A tryptophan on a helix, flanked by a phenylalanine and the leucines of a nearby strand, marks the site considered here on the Asp23/Gls24 family envelope stress response protein of a Chloroflexota bacterium. The designed partner is an 80-residue minibinder. The structures and binding effects described, however plausible, are computed and have not been measured.

Target sequence: MKDDTIHTQDTQTRATTDAYLTLTHRAVANFIVHVLRQHPAVLAIGQPATPITADDAWQAIQLPSITDVTVLVTMGAEVDLTAQRQLLQAELTQRLGNWLERPVAIIIHVTAVAPVV

Starting binder sequence: SKKKKFLVIVHKYKKDGDTYADIEIYMSDEDSDKEKYIMDFQLKNPTDELFDIIYNFLKDYLKDNPDDVEEIIKRIRKAL

Structure prediction before any mutation:
Amino acid sequence: MKDDTIHTQDTQTRATTDAYLTLTHRAVANFIVHVLRQHPAVLAIGQPATPITADDAWQAIQLPSITDVTVLVTMGAEVDLTAQRQLLQAELTQRLGNWLERPVAIIIHVTAVAPVV
Amino acid sequence: SKKKKFLVIVHKYKKDGDTYADIEIYMSDEDSDKEKYIMDFQLKNPTDELFDIIYNFLKDYLKDNPDDVEEIIKRIRKAL
Repeated sequence: MKDDTIHTQDTQTRATTDAYLTLTHRAVANFIVHVLRQHPAVLAIGQPATPITADDAWQAIQLPSITDVTVLVTMGAEVDLTAQRQLLQAELTQRLGNWLERPVAIIIHVTAVAPVV
Repeated sequence: SKKKKFLVIVHKYKKDGDTYADIEIYMSDEDSDKEKYIMDFQLKNPTDELFDIIYNFLKDYLKDNPDDVEEIIKRIRKAL
């Protein structure tokens, strides 16, 4: 026979809905690529450079931890590199942090500059 | 193509008293064998209703917005 007493002092109902979602390394790397693709000034990532449009570009993202990410980018030549780096860093920090529901540290390092095609 | 189909691969298993679902989502044009990866994630102790929610969300929303991975995760978390 189950306990007939209702435990009203404990109003939480999460015990049966306490499911957790864990994003994979690939999902996080692909999310970073997805954000970078929205910026026309980003041409490639990684060393050696992989075009941002490549299906396997996510493999150039190295995640030593999910919350501490350095991304190496190749930028278009006719942009304000300092401003674009700061914009990308702020945007990724905000969007990935929201997506992971935890603070993240994102460093964008511009490793090359190329003409925009 | 405007006509998209989604492939959701679910691998359910139990470990140490918990239920896990490893979920992979791919998309393709209806007439194509080529599948594009959308995302993958793991759910720990999901409800049975969650998979219907994911399917209906993909069917109704992502065919017009296939790159909106932020909304996918937001909706799944809301349903947990």

In the starting model, the binder's third strand pairs with the target strand that runs from Y20 to L23, while its second helix lies against the target's tryptophan, W99, and the neighbouring F31. Mutations always refer to the binder. Each variant is compared with the parent sequence, the best design up to that point.

## Variant 1: D40L+F41N+I73M

D40L+F41N+I73M is expected to reduce affinity sharply. In the parent, D40 hydrogen-bonds to target T24, F41 rests on target L21 and L23, and I73 touches both leucines and W99. The variant cannot be placed reliably on the target. Losing a polar contact while disturbing a hydrophobic cluster is a plausible cause, but the three effects cannot be separated.

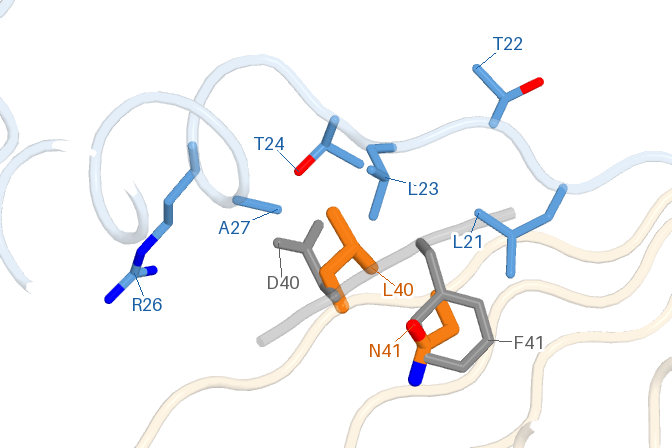
F41N and D40L laid onto the parent's pose near target L21, L23 and T24, with old side chains gray, new ones orange and target residues blue. Throughout, dashed lines are the polar contacts of just the one model drawn; the description keeps to bonds found in a majority of the models.

## Variant 2: L80P

With L80P, predicted affinity decreases. The binder's terminal leucine lies against target Y20, whereas proline keeps no lasting contact with the target. The shorter, cyclic side chain probably cannot reach the hydrophobic surface that leucine covers.

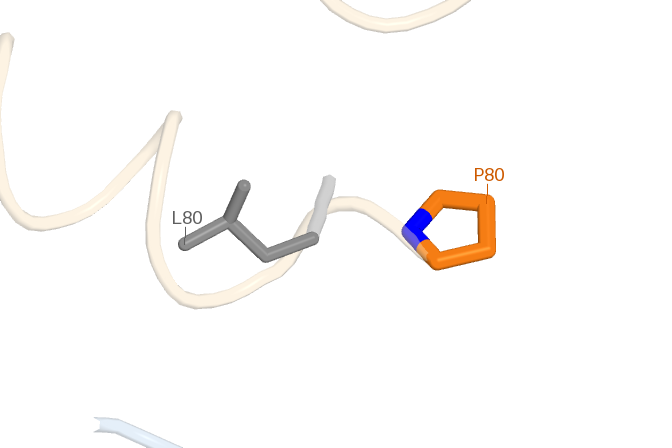
L80P, with the old binder laid onto the new pose and no target residue close enough to be drawn.

## Variant 3: V69P

V69P is expected to enhance affinity. On the second helix, valine touches target F31 and W99 and makes a backbone hydrogen bond to W99. Proline preserves these interactions and also meets target H34. Its ring may fit the aromatic surface well, and its rigidity may suit a position near the start of a helix. This variant becomes the parent sequence.

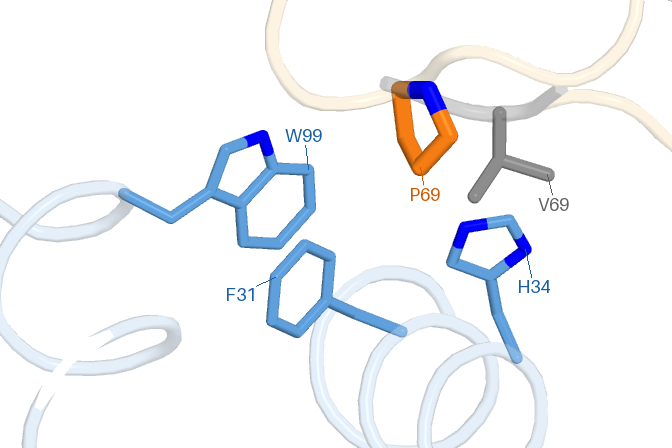
V69P beside target F31, H34 and W99.

## Variant 4: Q42I

Q42I is predicted to be tolerated, with no clear gain. The backbone hydrogen bonding between this third-strand position and target T22 persists, as it needs no particular side chain. Isoleucine adds contact with target T24, and the pose shifts, with binder L80 now meeting target L21. The parent is retained nonetheless.

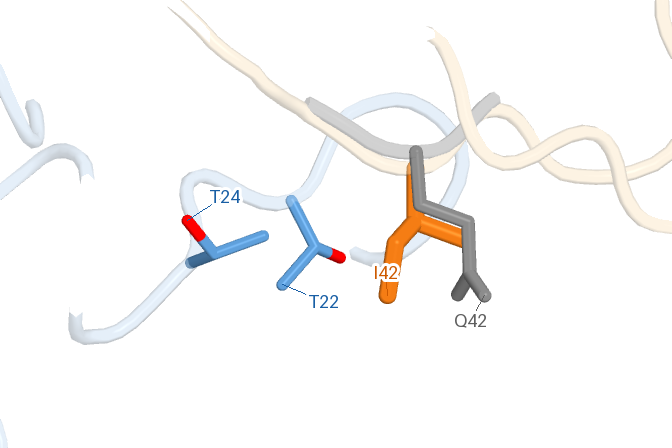
Q42I next to target T22 and T24.

## Variant 5: I73F

I73F is a much poorer predicted binder. Phenylalanine touches the same target residues as isoleucine, L21, L23 and W99, but the binder moves: P69 loses its packing against target F31 and W99, and I76 leaves target L21. The larger ring seems to prop the surfaces apart, so hydrophobicity alone is not enough here.

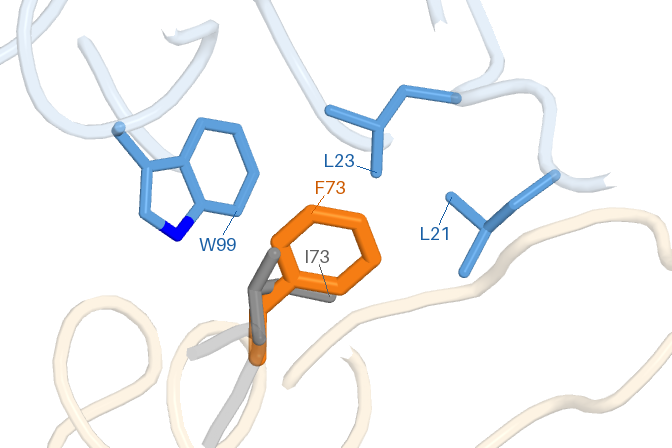
I73F among target L21, L23 and W99, with the old binder laid onto the new pose.

## Variant 6: Q42K

Q42K leaves predicted affinity essentially unchanged, and the parent stays. Like isoleucine, lysine maintains the backbone pairing with target T22 and reaches target T24. That polar, branched and charged residues perform alike suggests that this position contributes mainly through its backbone.

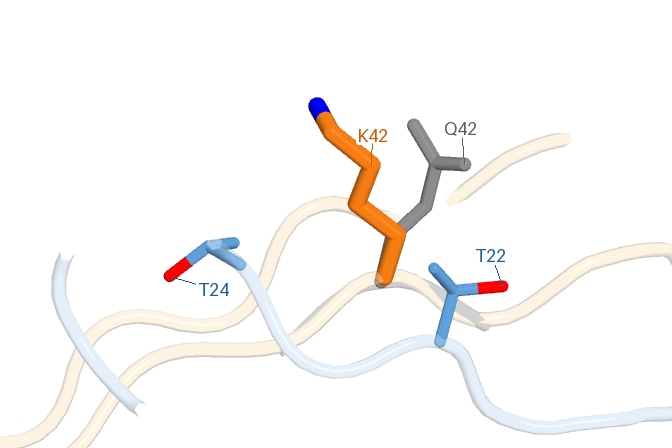
Q42K alongside target T22 and T24.

## Variant 7: Y37P+L43E+E70A

Y37P+L43E+E70A is predicted to be severely damaging, and no dependable complex emerges. In the parent, Y37 lies against target R26 and N30 and hydrogen-bonds to the backbone of A27. L43 covers target L21, while E70 touches target F31 and W99 and forms a salt bridge with R95. Proline could distort the strand, glutamate puts a charge beside a leucine, and alanine cannot form the bridge; any of these might contribute.

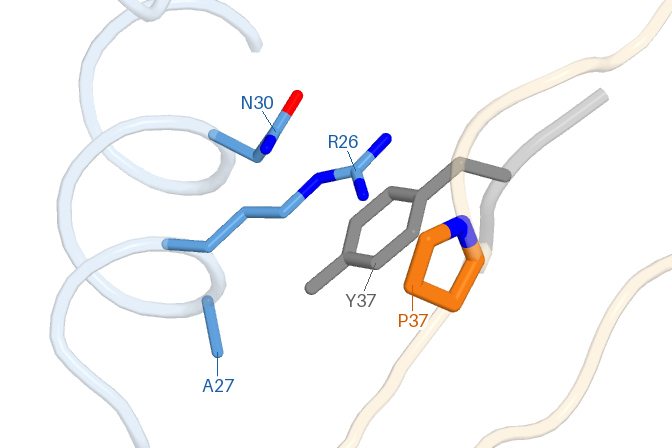
Y37P laid onto the parent's pose, near target R26, A27 and N30.

## Variant 8: Y26D+N45S+E49N

For Y26D+N45S+E49N, predicted affinity decreases steeply. The binder's Y26 only grazes target R26, and aspartate makes no stable contact. Serine at loop position 45 sits more firmly on target A19, and position 49, previously away from the interface, engages target D10 and Q12 as asparagine. The pose shifts, however, and P69 loses target F31, H34 and its hydrogen bond to W99. New peripheral contacts apparently fail to compensate for central ones.

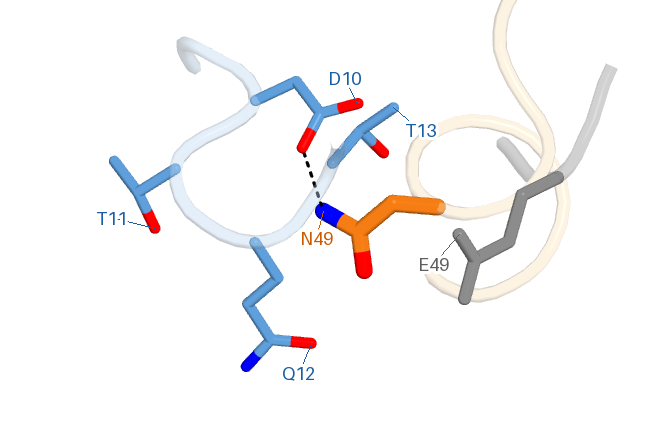
E49N near target D10 and Q12, with the old binder laid onto the new pose.

## Variant 9: K34R+Y37K+D40L

K34R+Y37K+D40L is expected to reduce affinity greatly, leaving the binding mode uncertain. The parent's K34, in a loop, only brushes target D55, and arginine conserves its charge. The other mutations remove the tyrosine ring beside target R26 and the carboxylate bonded to target T24. A lysine near R26 could also be repelled, although no mutation is isolated here.

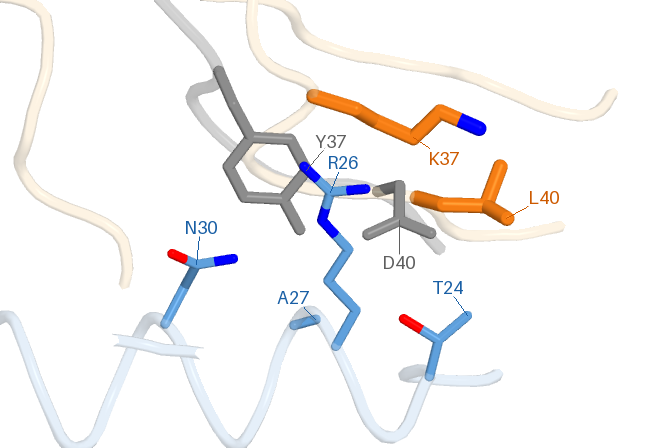
Y37K and D40L with target T24, R26, A27 and N30.

## Variant 10: L43Y

L43Y is predicted to be highly damaging. Leucine packs against target L21 from the paired strand, but with tyrosine the model finds no convincing pose. Given the earlier variant containing glutamate here, this position may need a side chain that is both nonpolar and moderate in size.

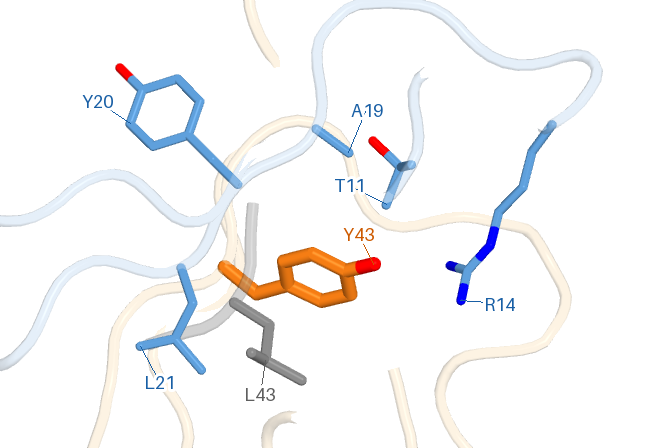
L43Y near target A19, Y20 and L21.

## Variant 11: F41H

F41H causes a large decrease in predicted affinity. Phenylalanine spans target L21 and L23, and the histidine variant has no well-defined placement. Histidine is also aromatic, but it is smaller and more polar, and its ring nitrogens would probably lack hydrogen-bond partners against the leucines.

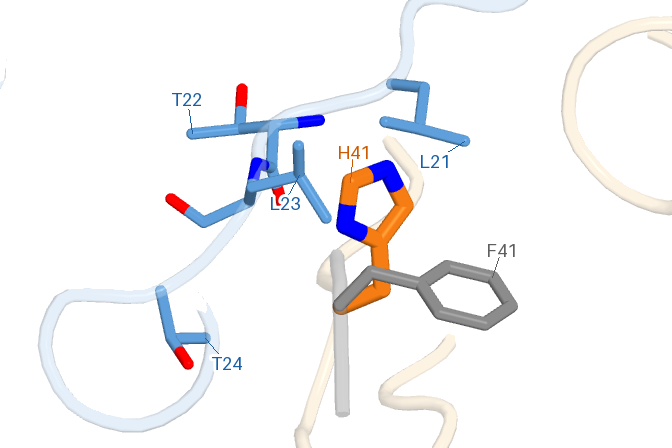
F41H laid onto the parent's pose, beside target L21 and L23.

## Variant 12: D40F

D40F is a far poorer predicted binder. Aspartate both contacts and hydrogen-bonds to target T24; phenylalanine cannot make that bond, and the complex is no longer modelled with confidence. Both variants containing D40L also fare badly, consistent with a preference for a small polar group, though only D40F tests this position alone.

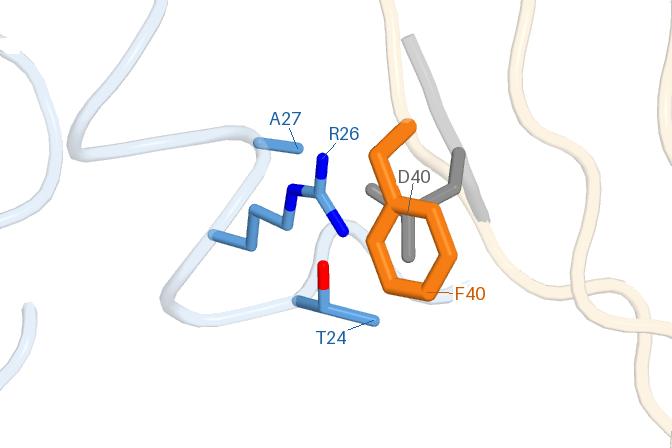
D40F near target T24, R26 and A27.

## Variant 13: F41L+E49D+R77E

F41L+E49D+R77E is expected to reduce affinity substantially and yields no trustworthy pose. The parent's R77, on the second helix, hydrogen-bonds to the backbone of target W99 and forms a salt bridge with target E101, which glutamate would instead repel. Leucine at 41 offers less surface to target L21 and L23, while E49 has no regular target contact to lose. The share due to each mutation is unknown.

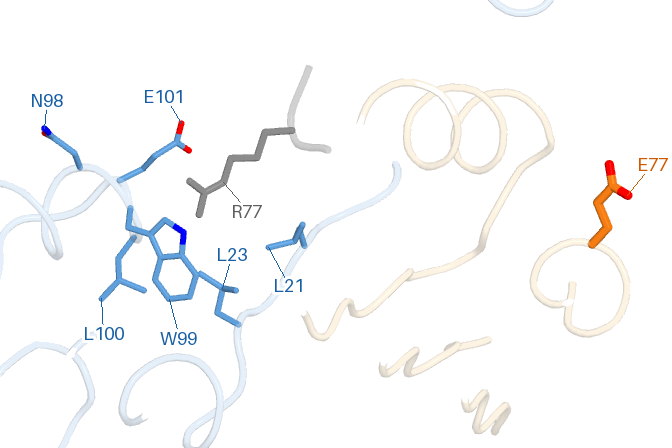
R77E laid onto the parent's pose, near target W99, L100 and E101.

## Variant 14: P69M

P69M is predicted to be neutral. Methionine reproduces proline's contacts with target F31, H34 and W99, including the backbone hydrogen bond, and the backbone of binder I38 gains a bond to target N30. Since both residues reach H34 and valine does not, that contact may matter more than proline's rigidity. The parent keeps proline.

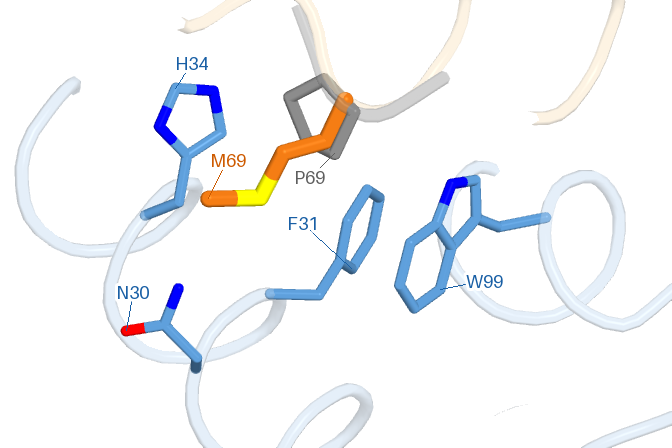
P69M against target F31, H34 and W99.

## Variant 15: K44L

With K44L, predicted affinity stays about level. Leucine, like lysine, pairs with the backbone of target Y20 and lies against that residue, so the positive charge appears dispensable. The pose shifts and binder M39 meets target W99, as it does in the starting design, but the mutation is not carried forward.

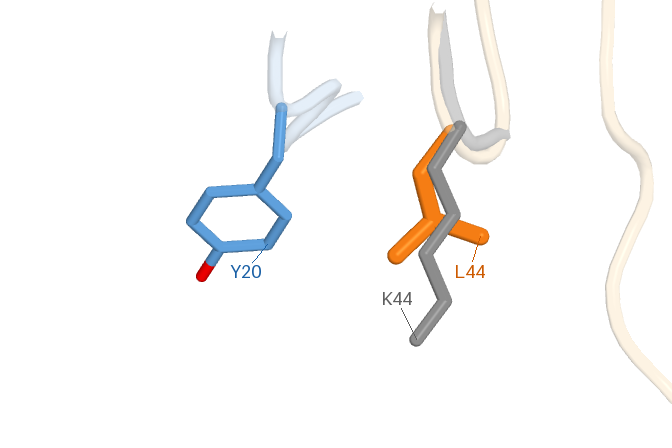
K44L beside target Y20.

## Variant 16: R77L

R77L is predicted to be strongly damaging, with no reliable docking. Leucine can supply neither arginine's hydrogen bond to the backbone of target W99 nor its salt bridge with target E101. This single mutation suggests that losing those interactions is costly even without the charge reversal of R77E.

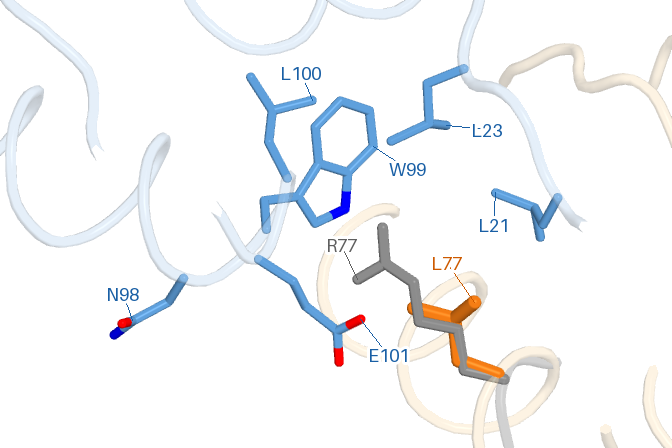
R77L laid onto the parent's pose, near target W99 and E101.

## Variant 17: Y37A+F41Y+E49L

Predicted affinity decreases markedly for Y37A+F41Y+E49L, and the binder's position is unresolved. Alanine removes the side chain that meets target R26, A27 and N30. Tyrosine at 41 would bring a hydroxyl toward the nonpolar patch of target L21 and L23, while position 49 lies off the parent's interface. The first two changes are the likelier causes, but neither is tested alone.

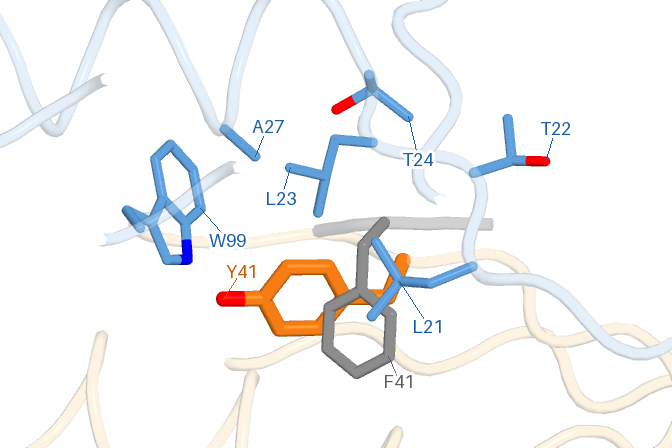
F41Y with target L21, L23 and W99.

## Variant 18: M27Q+D29P+Q42I

M27Q+D29P+Q42I is predicted to be advantageous and becomes the parent sequence. Neither position 27, on the second strand, nor position 29, in a loop, contacts the target consistently before or after mutation. I42 again pairs with target T22 and touches T24. Elsewhere, the backbone of binder I38 bonds to target N30, M39 meets target W99, and L80 meets target L21. Since Q42I alone is neutral, the other mutations may help indirectly, perhaps by adjusting the fold, but the contacts do not establish how.

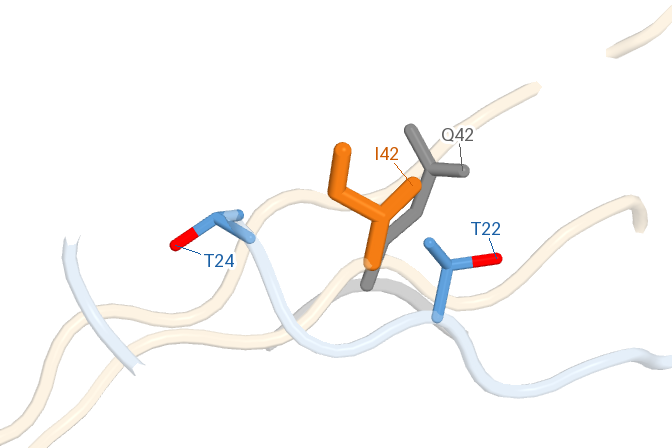
Q42I beside target T22 and T24.

## What the target wants from a binder

The best design overall carries M27Q+D29P+Q42I+V69P. It is a better predicted binder than the starting design, and its interface is modelled with confidence.

Final binder sequence: SKKKKFLVIVHKYKKDGDTYADIEIYQSPEDSDKEKYIMDFILKNPTDELFDIIYNFLKDYLKDNPDDPEEIIKRIRKAL

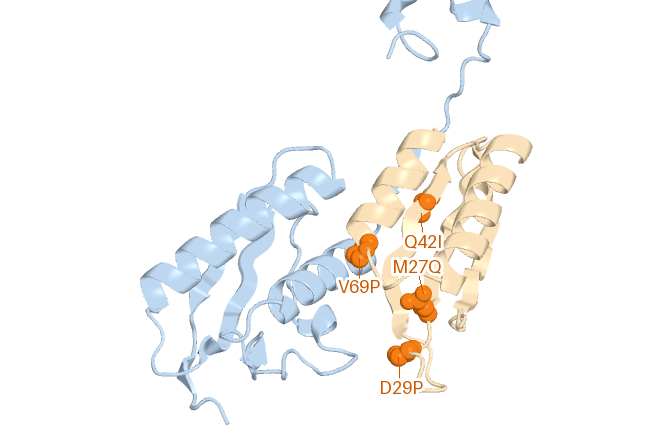
The final complex, with the target pale blue, the binder pale orange and side chains that differ from the start shown as orange spheres.

The predictions favor a binder strand paired with target Y20 and T22, beside a closely fitted hydrophobic cluster over target L21, L23 and W99. That cluster is best served by phenylalanine at binder position 41, leucine at 43 and isoleucine at 73. Proline or methionine at 69 extends it across target F31 and H34, and leucine at 80 covers its edge. Positions 42 and 44, which pair through the backbone, accept varied side chains.

Around this core, the models favor aspartate at 40 for target T24 and arginine at 77 for target E101 and the W99 backbone. Binder Y37 and E70 also appear worth keeping, although they are changed only in combinations. The changes to avoid are a polar ring at 41, bulky aromatics at 43 or 73, nonpolar replacements at 40 or 77, proline at 80, and peripheral contacts gained at the expense of those around target W99.